# Shaping a minibinder against CutA

The target is the divalent-cation tolerance protein CutA. The site is a largely helical patch, bordered by a short loop and a strand, that includes the end of the chain.

Target sequence: MSDSEAVVILCTTPDEATAQELAAHVLGEKLAACATLLPGASSLYYWEGKLQQEYEVQMLLKSDRQHQQALLAYLKQHHPHQTPELLVLPVMTGDKDYLSWINASLN

Starting minibinder, 65 residues: QPETLMEYFYRKVLENIERFDERQAVYILKYAQGQVPKSKRERRLQKAAIKALKRQIRERRAAAQ

At the outset, the binder's first two helices lie against target residues Q20 to K30, with further contacts to the target's A33, H78, S105 and L106. All structures here are computed, and every verdict on binding comes from a prediction of the interface, with nothing measured.

Each candidate is compared with the parent sequence, meaning the best design so far. Swaps are always in the binder, and residues belong to the binder unless assigned to the target.

## F9L

What happens when leucine replaces F9 in helix 1?

F9L ranks lower. Both side chains rest against target H25, but Y31 now loses its hydrogen bond and packing with that histidine and touches target Q20. The phenyl ring may help keep Y31 and the histidine together.

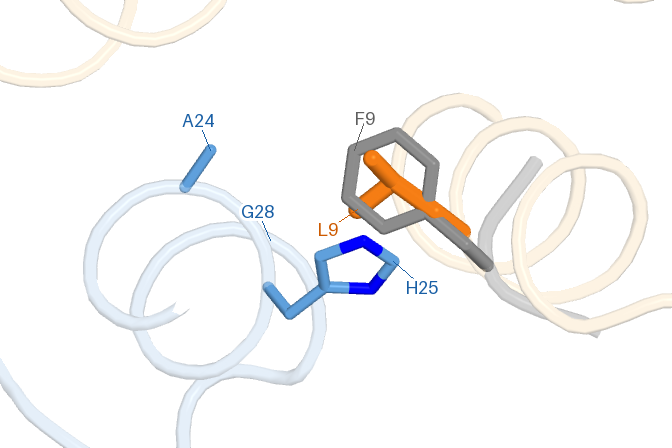
F9L near target A24, H25 and G28, with the old side chain gray, the new one orange and target residues blue. Only one of the repeated predictions is pictured each time, with dashes for its possible hydrogen bonds; the text follows the consensus of the predictions, so the two can differ.

## L5R/Y27M

How do arginine in helix 1 and methionine in helix 2 fare together?

Predicted affinity falls steeply with L5R/Y27M. In the parent sequence, L5 touches target H25 and H78, while Y27 lies over target A23, A24 and L27 and hydrogen-bonds to the backbone of target Q20. The candidate cannot be placed reliably, and the effects of the two swaps cannot be separated.

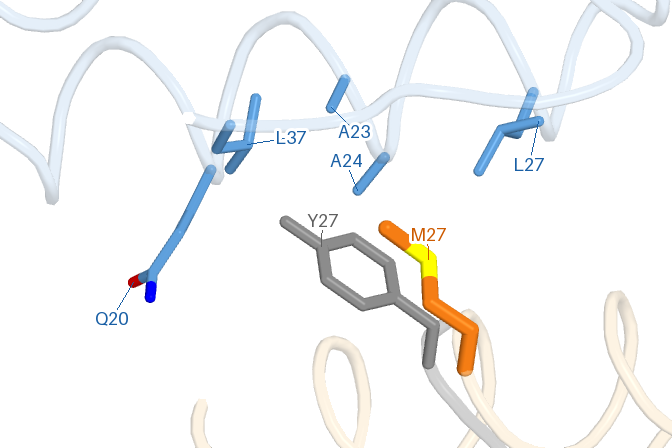
Y27M beside target Q20, A23, A24 and L27.

## Q24R

Can arginine stand in for Q24 in helix 2?

Q24R is a far poorer predicted binder. The glutamine hydrogen-bonds to target K30, S105 and the backbone of A33, whereas the candidate has no dependable bound model. An amide both donates and accepts hydrogen bonds; arginine's side chain only donates, and its charge may repel the target's lysine.

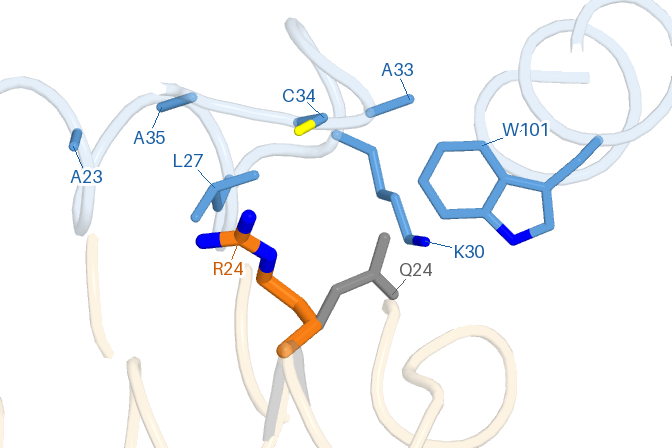
Q24R overlaid on the parent's pose, near target K30, A33 and W101.

## R19W

What does tryptophan do in place of R19 in helix 1?

R19W is predicted to impair binding severely. R19 leans on target K30, hydrogen-bonds to it through the backbone, and also bonds to the main chain of target S105 and L106. The candidate's placement is uncertain, but a rigid indole probably cannot reproduce that long polar reach.

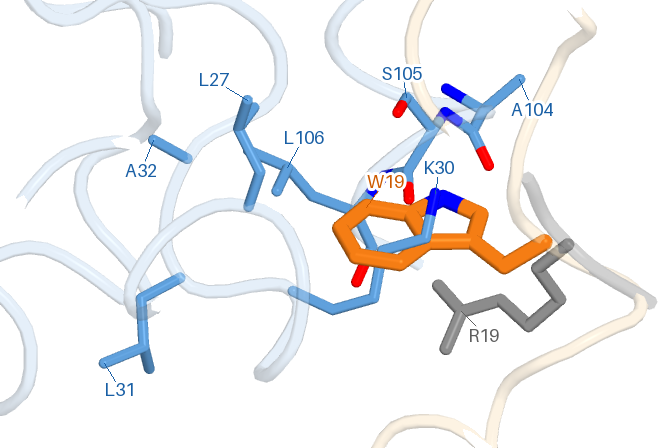
R19W overlaid on the parent's pose, near target K30, S105 and L106.

## Q24L

How does a nonpolar side chain fare at position 24?

Q24L ranks far lower, with no trustworthy docking. Leucine is close to glutamine in size, but its side chain cannot hydrogen-bond to target K30, A33 or S105. This suggests that filling the space is not enough.

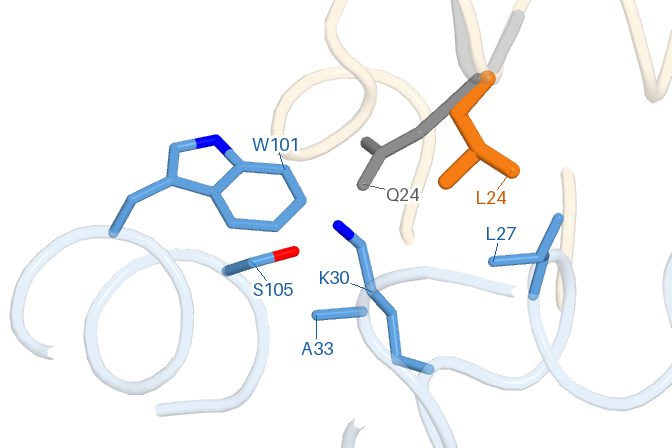
Q24L superimposed on the parent's pose, with target K30, A33 and S105.

## F20V

What if F20, in the loop between helices 1 and 2, becomes valine?

With F20V, predicted affinity falls sharply. The parent's ring covers target G28 and K30, and the candidate finds no convincing position. Glycine leaves an open patch on a helix surface, which valine may be too short to reach.

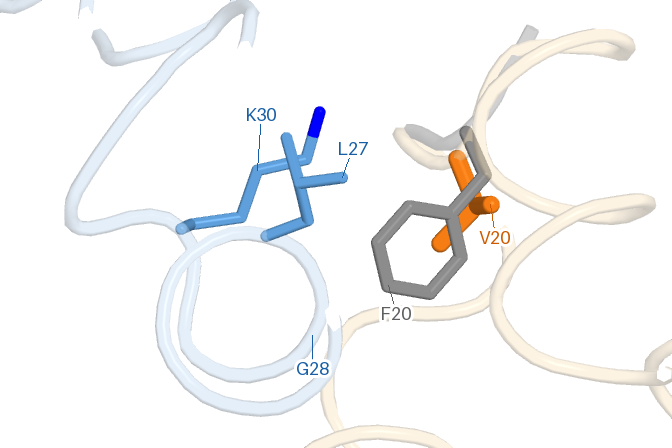
F20V overlaid on the parent's pose, near target L27, G28 and K30.

## M6N/Q24D

What comes of pairing asparagine at position 6 with aspartate at 24?

M6N/Q24D is predicted to diminish binding greatly, leaving the complex ill defined. M6, in helix 1, only grazes target H25. Aspartate is shorter than glutamine and lacks its donor group, so it could disrupt the bonds to target K30, A33 and S105, though neither swap is tested alone.

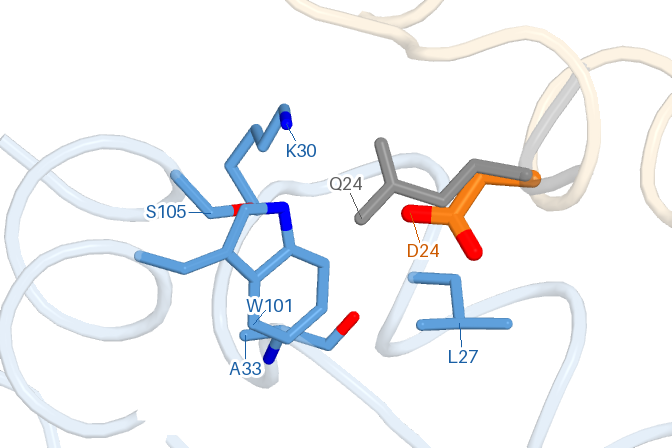
Q24D superimposed on the parent's pose, with target K30, A33 and S105.

## F20W/D21G

How does the loop respond to tryptophan followed by glycine?

F20W/D21G ranks far below the parent sequence, where F20 sits against target G28 and K30 and D21 just brushes target W101. No new contacts can be trusted. The larger ring may crowd the site, glycine may loosen the loop, or both.

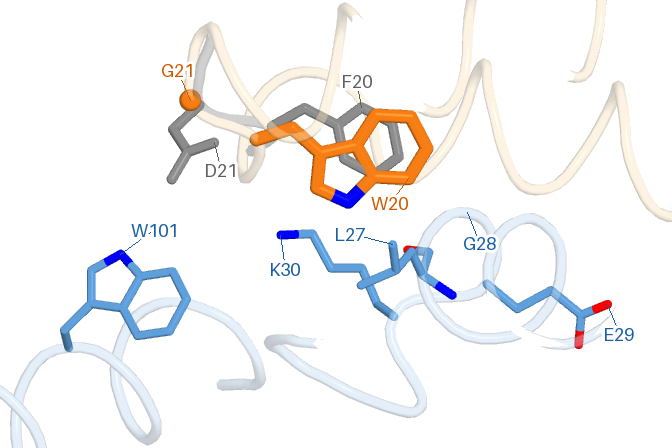
F20W/D21G overlaid on the parent's pose, near target G28, K30 and W101.

## K12N

Does it matter if K12 in helix 1 becomes asparagine?

K12N makes a much poorer predicted binder, with no settled placement. Lysine lies along target E29, bringing a positive charge near the acid. Short, neutral asparagine probably gives up both the reach and the attraction.

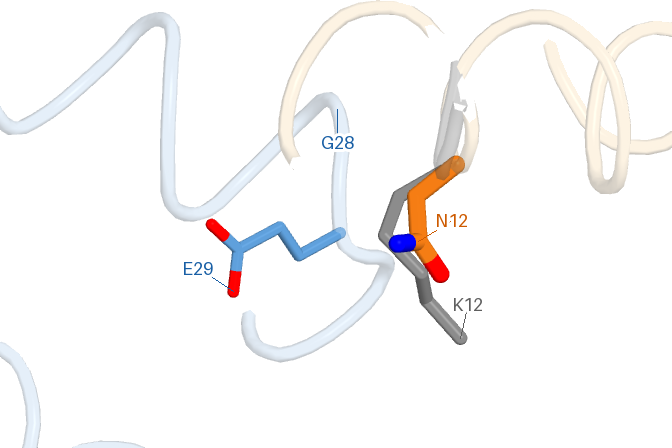
K12N superimposed on the parent's pose, with target G28 and E29.

## N16L

What follows when leucine replaces N16 in helix 1?

N16L ranks about the same and is not kept. Asparagine hydrogen-bonds to the backbone of target G28 and touches target K30. Leucine drops that bond and rests against target E29 and K30, while R19 loses its packing against the same lysine. The new contact may roughly offset the losses.

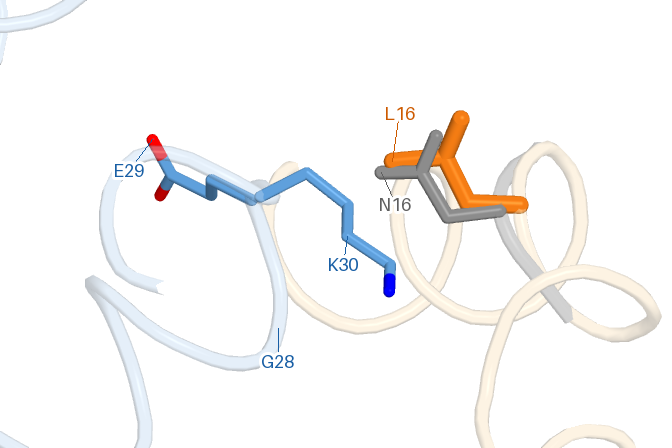
N16L beside target G28, E29 and K30.

## V13A/Q24E

What about alanine at position 13 together with glutamate at 24?

Predicted affinity falls a long way with V13A/Q24E, and the bound arrangement is unclear. V13, in helix 1, touches target G28, which alanine may not reach. Glutamate keeps glutamine's shape but lacks the donor that probably serves the backbone of target A33. Either swap could be responsible.

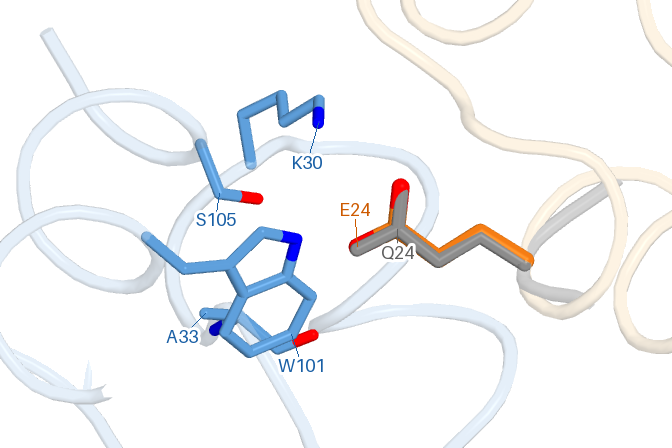
Q24E overlaid on the parent's pose, near target K30, A33, W101 and S105.

## Y27A

What happens when Y27 in helix 2 is trimmed to alanine?

Y27A ranks higher and becomes the parent sequence. Tyrosine's hydrogen bond to the backbone of target Q20 disappears, as does its packing against target A23, A24 and L27, and alanine makes no lasting contact. The contacts do not explain the gain, though alanine's preference for helices might contribute.

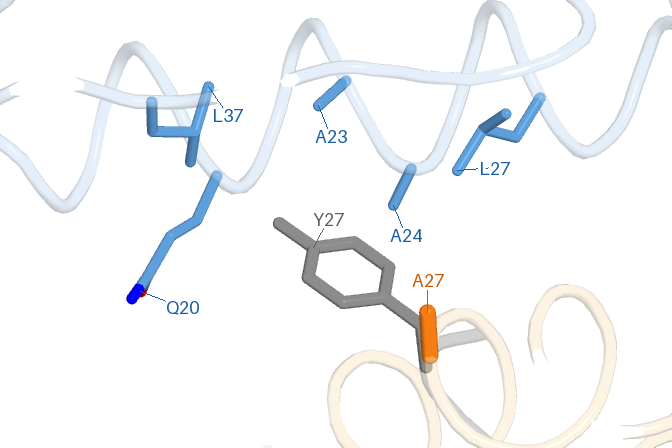
Y27A beside target Q20, A23, A24 and L27.

## F20Y

How does adding a hydroxyl to the ring of F20 play out?

F20Y is predicted to impair binding heavily. Phenylalanine lies against target G28 and K30, while the tyrosine candidate yields no reliable complex. A polar tip may be costly to accommodate so close to the target's surface.

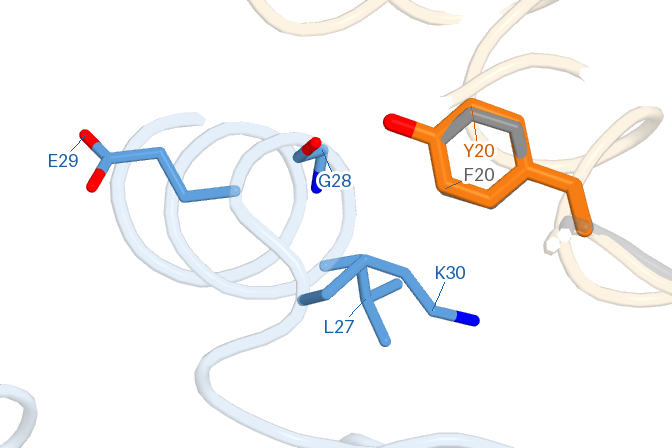
F20Y superimposed on the parent's pose, with target L27, G28, E29 and K30.

## I28L/K51R

What do two conservative swaps in helices 2 and 3 change?

Predicted affinity rises with I28L/K51R, and both swaps are carried forward. Where isoleucine touches target L27, leucine spans target A24, L27 and G28; elsewhere, Y8 gains a hydrogen bond to target E29. Position 51 makes no persistent target contact before or after. Leucine, branching farther from the backbone, plausibly fits this shallow patch better, but its contribution is not isolated.

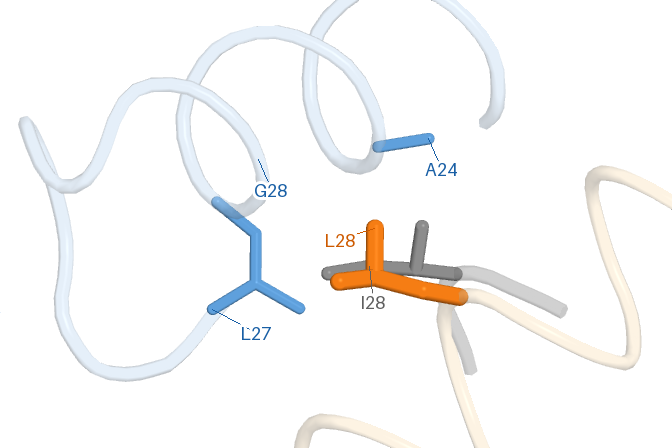
I28L beside target A24, L27 and G28.

## Y8R

How does arginine compare with Y8 in helix 1?

Y8R is predicted to boost binding and joins the parent sequence. Tyrosine touches target E29 and hydrogen-bonds to it, whereas arginine forms a salt bridge. Pairing that acid with a full positive charge is the likely advantage.

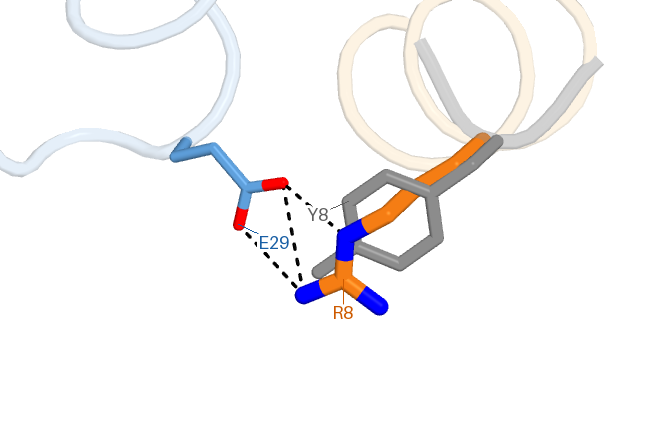
Y8R beside target E29.

## K40A

Does alanine in place of K40 in helix 3 make a difference?

K40A leaves predicted affinity essentially unchanged, so the lysine stays. Neither residue keeps up any contact with the target, which fits a position outside the interface.

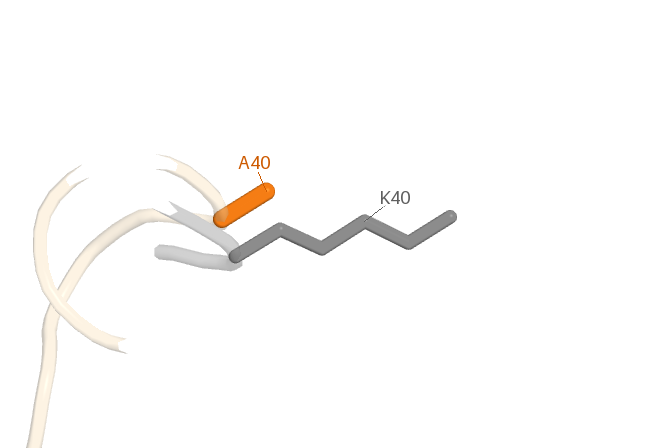
K40A, with no target residue near enough to draw.

## D21F

What if the loop's D21 becomes phenylalanine?

D21F ranks much lower. In the current parent sequence, the aspartate hydrogen-bonds to target W101. A phenyl ring cannot keep that bond and may also distort the loop, although the candidate's docking is too uncertain to show this.

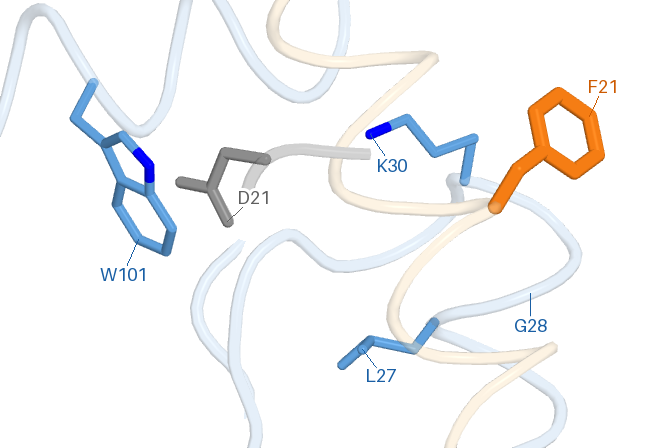
D21F overlaid on the parent's pose, near target K30 and W101.

## A27F

What does an aromatic ring do on returning to position 27?

A27F ranks about level with the parent sequence and is not adopted. Unlike alanine, phenylalanine reaches target A23, A24 and L27, but the binder's L28 loses touch with target L27 and G28. The two neighbors may compete for one patch, canceling any benefit.

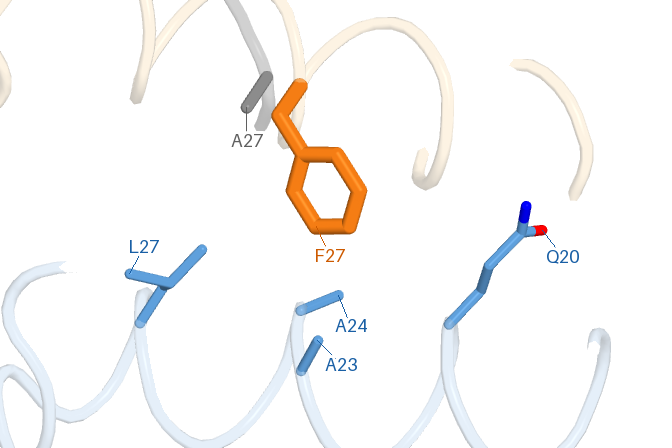
A27F beside target Q20, A23, A24 and L27.

## F20Y on the updated parent sequence

How does tyrosine at position 20 fare with R8, L28 and R51 present?

F20Y is again a poorer predicted binder, by a smaller margin, and F20 stays. This time tyrosine retains the ring's contacts with target G28 and K30 and adds a hydrogen bond to that glycine's backbone. The bond may not repay the cost of stripping water from the hydroxyl; the contacts alone do not account for the drop.

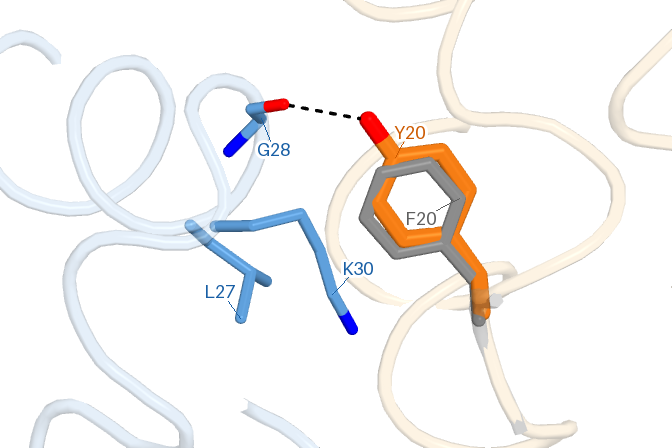
F20Y beside target L27, G28 and K30.

## Y8R/Y27A/I28L/K51R

Which design ranks highest overall?

The best design carries Y8R/Y27A/I28L/K51R. It ranks far higher than the start, and its interface is predicted with confidence.

Final sequence: QPETLMERFYRKVLENIERFDERQAVALLKYAQGQVPKSKRERRLQKAAIRALKRQIRERRAAAQ

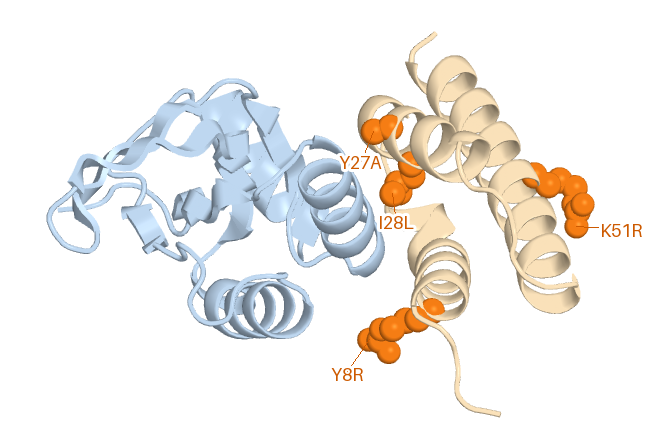
The whole final complex, with the target pale blue, the binder pale orange and side chains that differ from the start as orange spheres.

What does CutA want from a binder?

The predictions favor a polar core around target K30. Glutamine at 24 bonds to target S105 and the backbone of target A33, arginine at 19 links target K30 and L106, and aspartate at 21 bonds to target W101. Beside them, long positive side chains at 8 and 12 suit target E29.

Along the target helix, the models favor phenylalanine at 20 over target G28, and phenylalanine at 9 alongside Y31 at target H25. Leucine at 28 covers target A24, L27 and G28, though it is tested only together with K51R. Alanine is enough at 27, and position 16 accepts asparagine or leucine.

The predictions argue against charged or nonpolar replacements for Q24, a smaller or hydroxylated side chain at 20, bulky aromatics at 19 or 21, and a short neutral residue at 12. They also caution against adding contacts for their own sake: neither a ring at 27 nor an extra hydrogen bond at 20 raises predicted affinity.